The starting design was an 87-residue helical minibinder set against a restriction endonuclease subunit S from Bacteroidales, possibly a single domain of that protein.

Target sequence: MEQWKEYKLSDILSIVSGFAYKGEYLGKGESLLLGMGCVSYSELFLEKGMRPYAGEFPERYSVEAGDIVLATRQQSDNLPILGMPAIVPQKFKGKKMVFGANLYKVVPKSPEFPIDYIYWLLKTPAYIRHIRSCQTGTTVRMITKANIEDYAFMCPCKEQRNQISKLLWDIEMKIVLNRRINDNLEQQAQALFK

Starting binder sequence: SIEDDLIELKEKLLKLFYELFNKKPDPEEVKQFIEAIIKFVKEIIKSLKDEKKPSNAPIIQFLEFIIIVLKKIKKEAEEQEKKRKKR

Backbone model:
Amino acid sequence: MEQWKEYKLSDILSIVSGFAYKGEYLGKGESLLLGMGCVSYSELFLEKGMRPYAGEFPERYSVEAGDIVLATRQQSDNLPILGMPAIVPQKFKGKKMVFGANLYKVVPKSPEFPIDYIYWLLKTPAYIRHIRSCQTGTTVRMITKANIEDYAFMCPCKEQRNQISKLLWDIEMKIVLNRRINDNLEQQAQALFK
Amino acid sequence: SIEDDLIELKEKLLKLFYELFNKKPDPEEVKQFIEAIIKFVKEIIKSLKDEKKPSNAPIIQFLEFIIIVLKKIKKEAEEQEKKRKKR
């Protein structure tokens, strides 16, 4: 096994703050605003966290399909999403999208650290424990960019990163497919007995 | 169920690749953990083969590929252990 190297998140990515949108523009317009409701501890992305938005916004606050956003805060211990990632589905490619101030956006610094690998890195228990050790607030938990960027971890070479990322994504896709098949069979059975 | 087994496998792989290696673990610890994952995957494959469903073939092939990759990682850990023992 090639020797794994120690990194901080700041070595491989940048964290960008979200847009302070105006509520009067929500619910209308051609753009989609991503809110904290997009983030889940168990799913890749929750589309119900997206809302139409009619306002103008600077290009630096745009987000694209395949990008990772992070929850900047957590309002309930029952929804432990602080610092956790959501990855924007490819179905939104070409859609004009903006991420709100309750989210950070992850920007990879190099193609040697692909966003797929970074996504899974941010799902590990070690990362989650780091976030919990740095969080502030008692009722509403919050995390800073600097505290996220300070997370230290071991990282394999590029070839191993790609192999690990592929295995985890392949497993996730098998889980999703199997869940869809089971849901379809259950719906068909219910229809037959009505 | 296979969905539950796949979720458990995903969690074991996340622990191996990100959490365990983050601690700079002993190569013997890595080897033993990989052996446990391989055993778990083999049990899943056996269960799927015992069902005798042709529709299981693609997921069995996927699981067999995971074993091949895990064996390569285990061999690398064994080589690291041998280097430490030689000097």

Helices 1 and 3 of the binder lay along a largely helical face of the target. On helix 1, Leu6, Ile7, Leu9, Leu14 and Phe17 covered a hydrophobic strip running from target Ile175 to Ile164, and Tyr18 sat among target Tyr117, Trp120 and Leu121. Binder Glu3, Lys10 and Glu19 formed salt bridges with target Arg179, Glu172 and Arg129, respectively. Helix 3 placed Phe62 and Ile66 against target Ile171 and reached the target's N-terminus farther along. All structures and effects on binding here were computed, not measured, with each verdict reflecting how a structure prediction model scored the interface.

F65H was superior to the starting design by the score and became the template, the running best on which variants were built. Neither phenylalanine nor histidine held a steady target contact at this helix 3 position. Nearby, binder Ile59 began to pack on target Lys174, but the contacts offered no clear explanation for the gain.

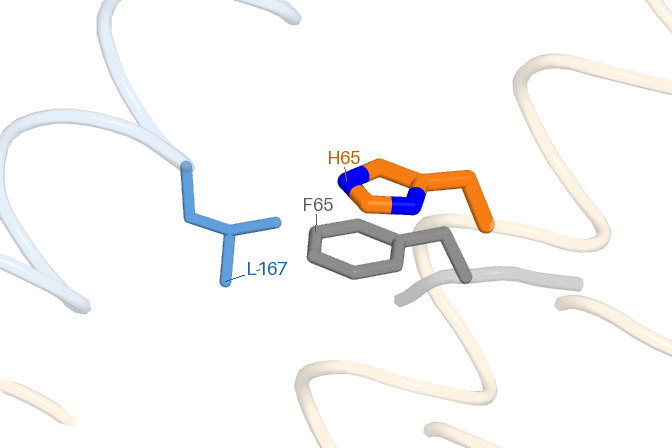
F65H near target Leu167, with the old side chain in gray, the new one in orange and the target's residues in blue. Throughout, dashed lines are the polar contacts of just the one model drawn; some don't hold up in repeat predictions, and the text doesn't count them.

L9G+K10R+L13D+E76D scored far below the template and gave no reliable pose. In the template, binder Leu9 and Leu13 rested on target Ile171 and Leu167, Lys10 bridged to target Glu172, and Glu76 only grazed the target. Glycine favors helices poorly and aspartate is costly to bury, so either could have undermined helix 1, although no substitution was isolated.

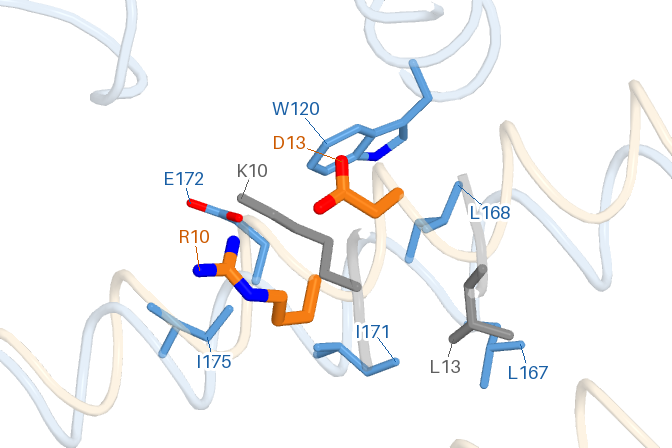
K10R and L13D, laid onto the earlier design's pose, with target Trp120, Leu167, Leu168, Ile171, Glu172 and Ile175.

K10P+L20F was also far inferior, and the model could not place it with confidence. Binder Leu20 had made no lasting contact, whereas Lys10 had packed on target Trp120 and paired with Glu172. Proline was the likelier cause, since it removes the charge and breaks backbone hydrogen bonding within a helix.

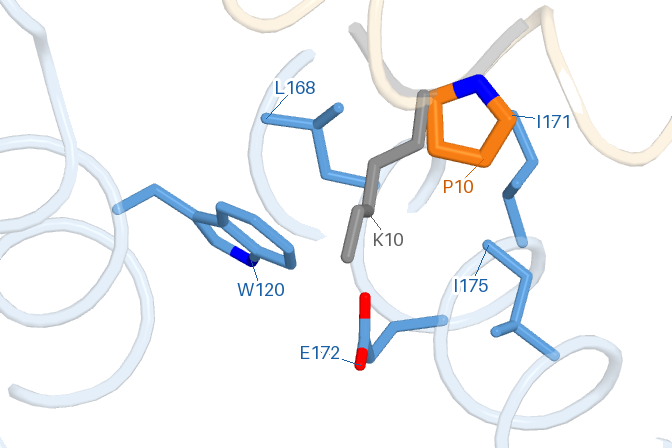
K10P with target Trp120, Leu168, Ile171, Glu172 and Ile175.

By the score, E76M was inferior to the template. On helix 3, binder Glu76 had just brushed target Met1 and Gln160. Methionine packed on Gln160, and binder Gln80 gained contact with target Trp4. The added packing did not account for the decline.

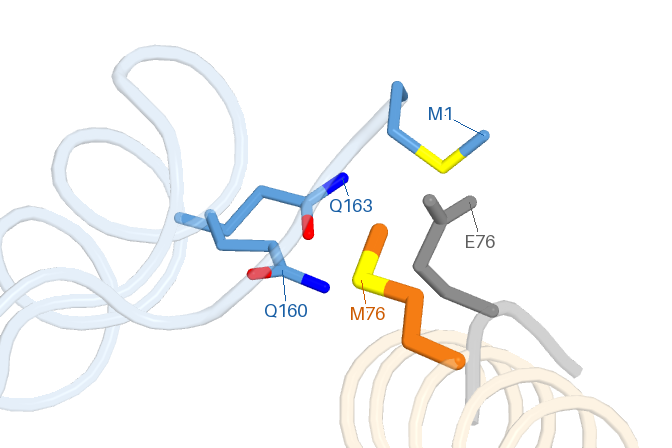
E76M with target Met1, Gln160 and Gln163.

L6V proved far inferior. Near the start of helix 1, binder Leu6 had spanned target Lys174 and Ile175, but valine reached only Ile175. Binder Glu3 also lost its packing on target Arg179, while Lys10 picked up target Ile171. A shorter, beta-branched side chain probably anchored this end of the helix less well.

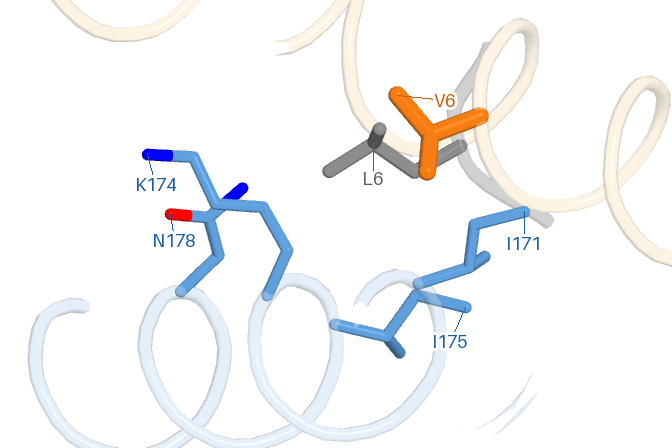
L6V with target Ile171, Lys174, Ile175 and Asn178.

L20F+F21V+N22W+P25M came out inferior by the score. These substitutions lay at the end of helix 1 and in the following loop. Binder Val21 kept the contact with target Trp4 that phenylalanine had made, and Trp22 packed there too, replacing asparagine's faint contact with target Phe153 and Met154. Positions 20 and 25 stayed clear of the target. The loss could not be assigned to any one change.

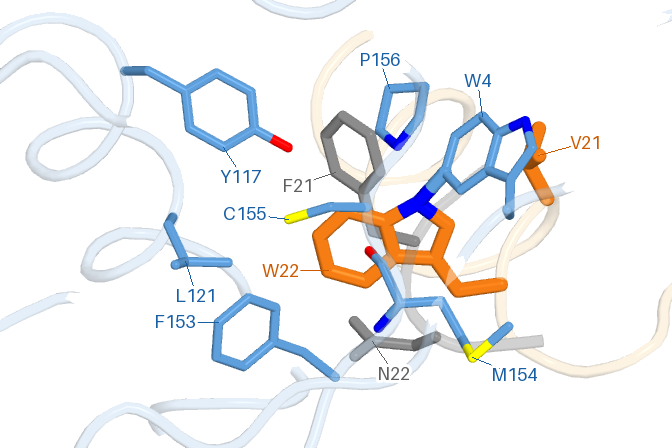
N22W and F21V with target Trp4, Tyr117, Leu121, Phe153 and Met154.

For K10I, the score was far inferior to the template's. Isoleucine still packed on target Trp120 and also touched Ile171 and Glu172, but it could not form the salt bridge. Packing shifted nearby: binder Leu6 and Leu13 gained contacts, while Ile7 and Ile66 lost theirs with target Ile175 and Ile171. Lysine seemed to suit this site by offering both a nonpolar stem for the tryptophan and a charged tip for the glutamate. Arginine could in principle do the same, but it had appeared only alongside other disruptive changes.

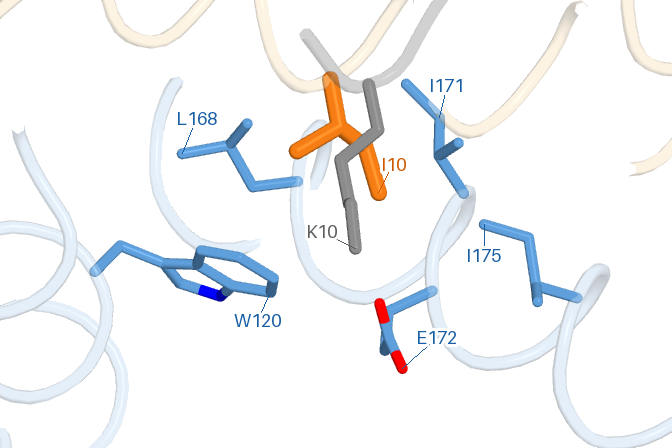
K10I with target Trp120, Leu168, Ile171, Glu172 and Ile175.

N22T+K23R+Q80T+R87K was about level with the template, which was kept. In the binder's loop, Thr22 and Arg23 only skimmed the area around target Met154. Thr80 grazed target Met1 much as glutamine had, and position 87 remained out of contact. Conservative changes at the rim appeared to matter little.

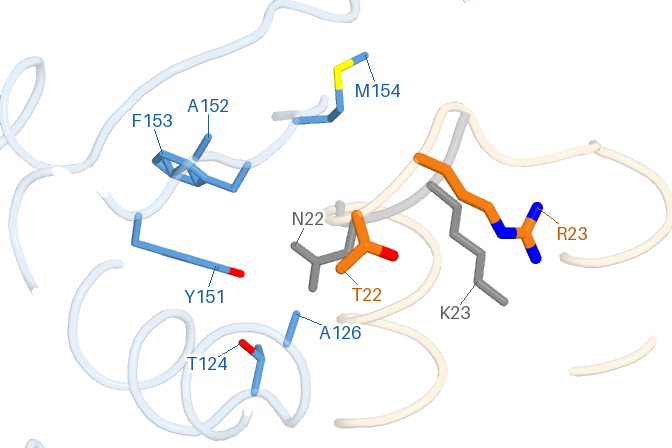
N22T and K23R with target Ala126, Ala152, Phe153 and Met154.

F17K+I59T was far inferior by the score, with no dependable binding pose. Binder Phe17 had packed on target Ile164, and Ile59 on target Lys174. Putting a charge into the hydrophobic patch at position 17 was the more plausible problem, though the two changes were not tested apart.

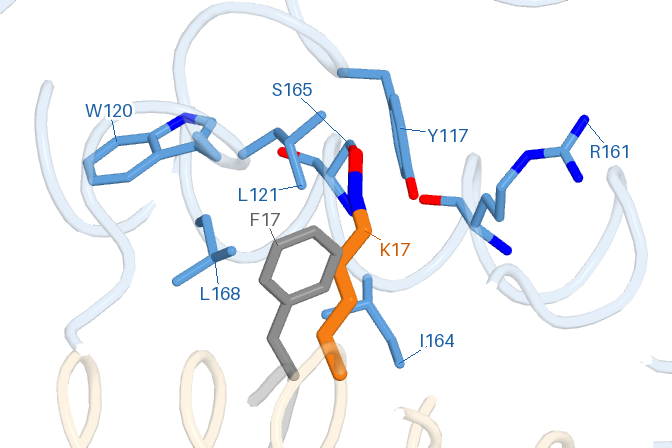
F17K with target Tyr117, Trp120, Leu121, Ile164 and Leu168.

L13A+L14I+I59D+Q80D was superior and became the new template. On helix 1, the smaller Ala13 contacted target Leu168 where leucine had contacted Leu167, and Ile14 added target Thr124 to the existing packing on Trp120 and Leu168. On helix 3, Asp59 replaced nonpolar contact with target Lys174 by a salt bridge and hydrogen-bonded to target Asn178. Asp80, previously a barely engaged glutamine, hydrogen-bonded to target Gln160. Binder Ile73 and Glu76 both engaged target Gln163, while Ile7 and Ile66 lost packing. A closer helix 1 fit and better polar pairing could each have helped, but the gain belonged to the set.

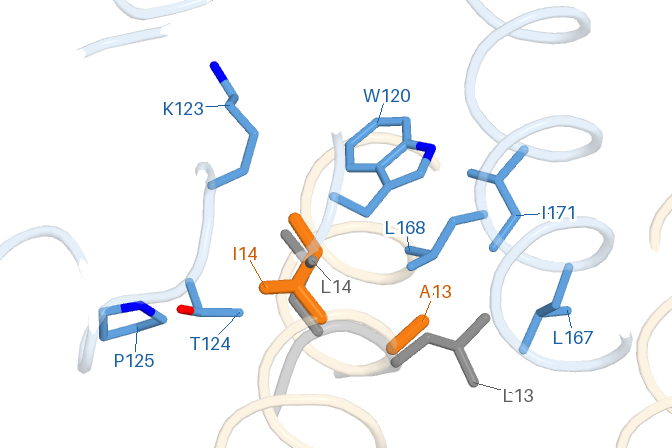
L14I and L13A with target Trp120, Thr124, Leu167, Leu168 and Ile171.

K72R+E76V left the score essentially unchanged and was not carried forward. Binder Arg72 stayed in marginal contact with target Gln163, like the lysine before it. Val76 gave up a hydrogen bond to Gln163 and packed on target Glu159 and Gln160, while binder His65 and Ile73 gained contacts. These exchanges may have balanced out. Given the E76M result, a nonpolar residue at 76 showed no advantage.

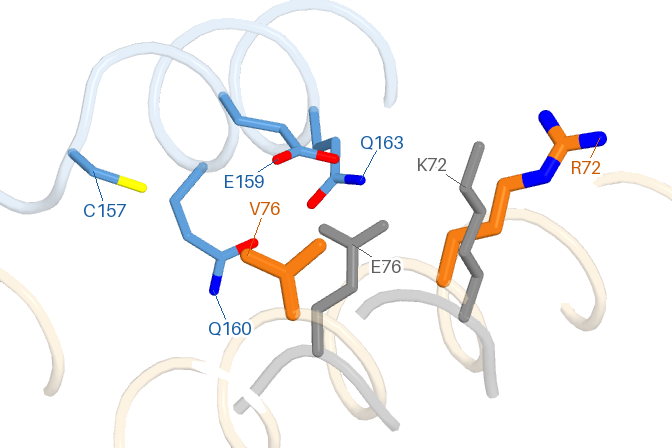
E76V and K72R with target Cys157, Glu159, Gln160 and Gln163.

R84D was comparable to the template, which stayed in place. Near the end of helix 3, arginine had grazed target Trp4, and aspartate grazed Gln3. Binder Ile14 and Phe21 lost packing on target Thr124 and Trp4 without an evident cost. The charge reversal was probably tolerated because the position was so peripheral.

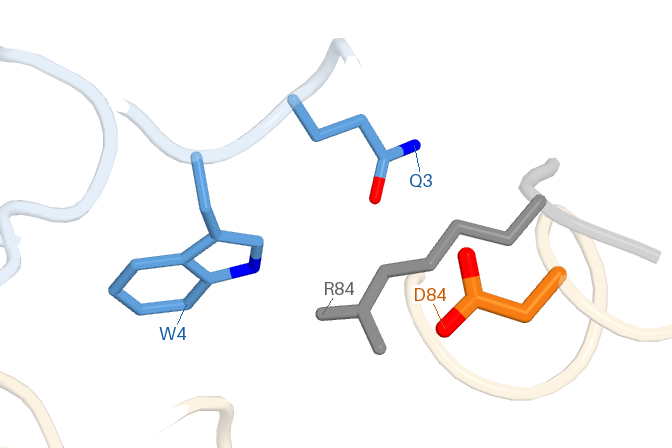
R84D with target Gln3 and Trp4.

By the score, F21T was superior, and it became the template. At the end of helix 1, binder Phe21 had packed on target Trp4, Pro156 and Ile164. With threonine, the position instead made a backbone-to-backbone hydrogen bond with target Met154. Binder Lys23 gained a salt bridge to target Glu6, His65 a hydrogen bond to target Asp170, and Leu70 packing on target Leu167, although Ile14, Asn22 and Glu76 lost contacts. Removing the ring may have let the binder's backbone settle closer. Small size alone was not shown to suffice, since valine here had been part of an inferior variant on an earlier template.

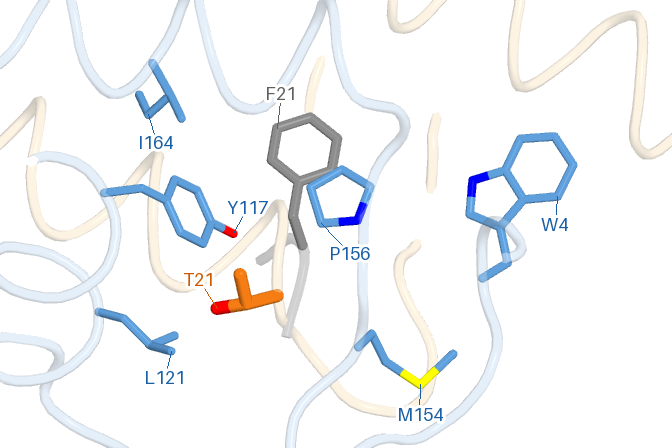
F21T with target Trp4, Tyr117, Leu121, Met154, Pro156 and Ile164.

I73L made no appreciable difference and was set aside. On helix 3, binder Ile73 had packed on target Gln160, Gln163, Ile164 and Leu167, with a backbone hydrogen bond to Gln160. Leucine kept only the packing on Gln163 and Ile164, while binder Asp80 gained a hydrogen bond to target Gln3. Either aliphatic shape seemed adequate.

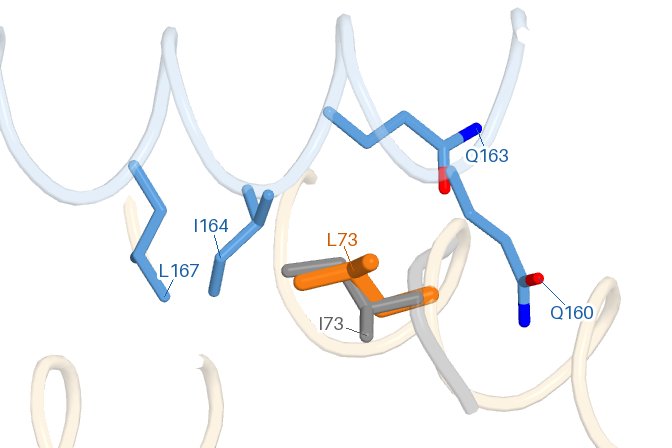
I73L with target Gln160, Gln163, Ile164 and Leu167.

K23R+F62L+D80I+K83F scored as inferior to the template. Binder Arg23 packed on target Ala152 but lost the lysine's salt bridge to Glu6. Leu62 touched only target Lys174, where phenylalanine had also covered Asp170 and Ile171, and binder His65, Val69 and Leu70 lost their contacts with target Asp170 or Leu167. Ile80 and Phe83 added packing at the target's N-terminus, and binder Leu20, Thr21 and Pro27 gained contacts too. These gains apparently failed to offset the lost salt bridge and looser helix 3, though individual effects were unresolved.

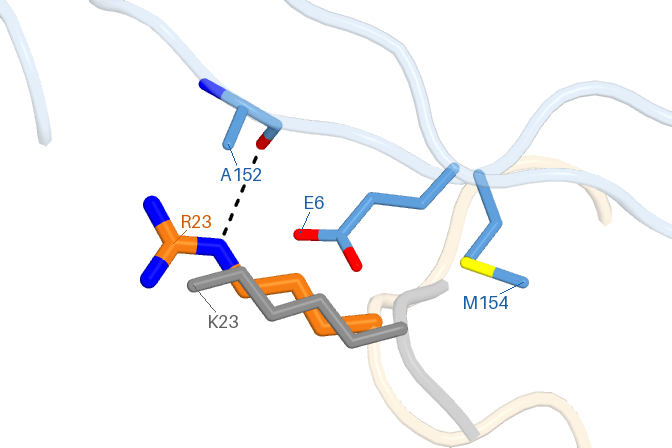
K23R with target Glu6, Ala152 and Met154.

A13E was far inferior by the score. Binder Ala13 had sat against target Leu167 and Leu168, and glutamate reached these and Ile171 as well. Binder His65 and Ile73 lost hydrogen bonds to target Asp170 and Gln160, although Glu76 regained one to target Gln163. Burying a carboxylate among aliphatic side chains was the likely penalty, consistent with the poor showing of the variant containing L13D.

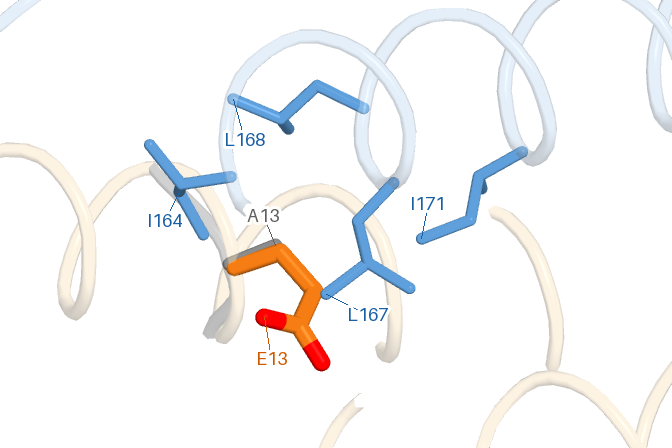
A13E with target Ile164, Leu167, Leu168 and Ile171.

Y18N+P27F scored as superior and took over as the template. By this stage, binder Tyr18 lay on target Thr124, Pro125 and Ala126 and hydrogen-bonded to Arg129. Asparagine kept the packing on Thr124 and Pro125 and hydrogen-bonded to the backbone of Ala126 instead. On helix 2, Phe27 packed on target Trp4, where proline had made no steady contact, while binder Glu76 lost touch with target Cys157. The new backbone hydrogen bond, the aromatic packing or both could have produced the gain.

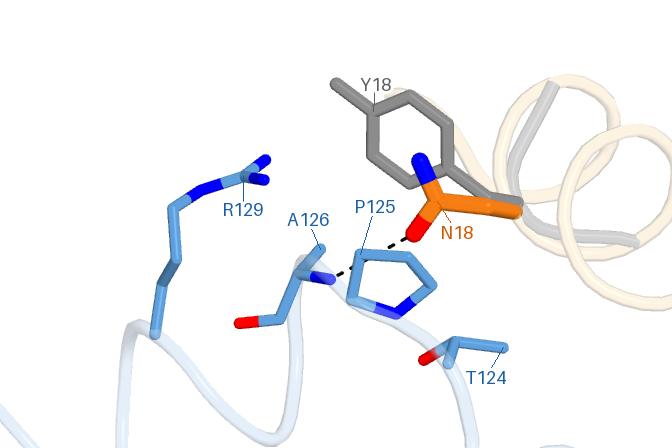
Y18N with target Thr124, Pro125, Ala126 and Arg129.

L70M scored on a par with the template and was not kept. Leucine and methionine both packed on target Leu167 from helix 3, suggesting that either nonpolar side chain could fill the space.

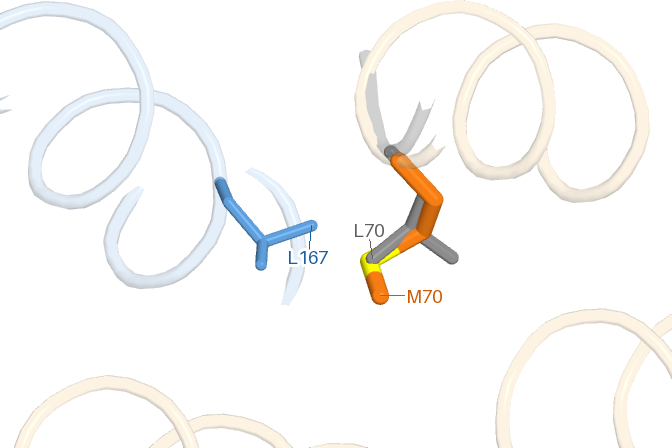
L70M with target Leu167.

The best design overall carried A13, I14, N18, T21, F27, D59, H65 and D80 in place of the starting residues, from the substitutions L13A+L14I+Y18N+F21T+P27F+I59D+F65H+Q80D. It was far superior to the starting design by the score, and its interface was predicted with confidence.

Final binder sequence: SIEDDLIELKEKAIKLFNELTNKKPDFEEVKQFIEAIIKFVKEIIKSLKDEKKPSNAPDIQFLEHIIIVLKKIKKEAEEDEKKRKKR

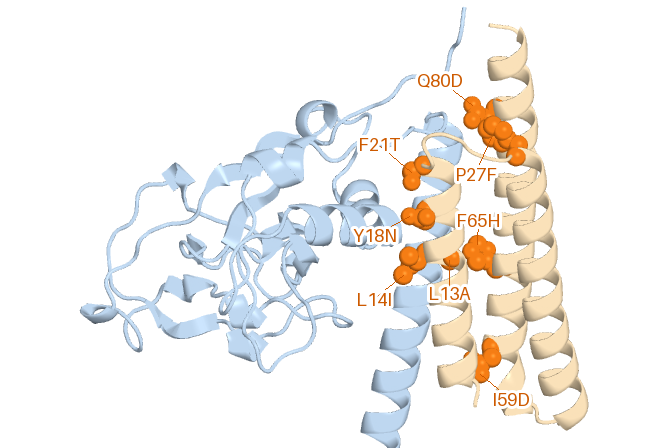
The whole final complex, with the target in pale blue, the binder in pale orange and the side chains that differ from the start as orange spheres.

Taken together, the predictions favored nonpolar coverage of the target strip formed by Ile164, Leu167, Leu168, Ile171 and Ile175, along with neighboring Trp120. On binder helix 1, this meant a full-length leucine at 6, aliphatic residues at 9 and 14, and an uncharged residue at 13, where alanine was enough. Phe17 ended up in the patch around target Tyr117, Trp120 and Leu121 that Tyr18 had first occupied. Helix 3 contributed Phe62 against target Ile171 and nonpolar residues at 66, 69, 70 and 73 around target Leu167, with some latitude at 70 and 73.

Around that core, the predictions favored matched polar partners. The clearest was binder Lys10 with target Glu172, joined by binder Glu3, Lys23, Asp59 and His65 with target Arg179, Glu6, Lys174 and Asp170, respectively. The preferred designs had small polar residues at binder positions 18 and 21, hydrogen-bonded to the target backbone, and the best added an aromatic ring at 27 against target Trp4. The changes to avoid, by the same predictions, were shortening Leu6, removing the charge at 10 and burying a charge at 13, and probably also placing a charge at 17 or helix-breaking residues within helix 1. Extra nonpolar contact from the far end of helix 3 brought no predicted benefit.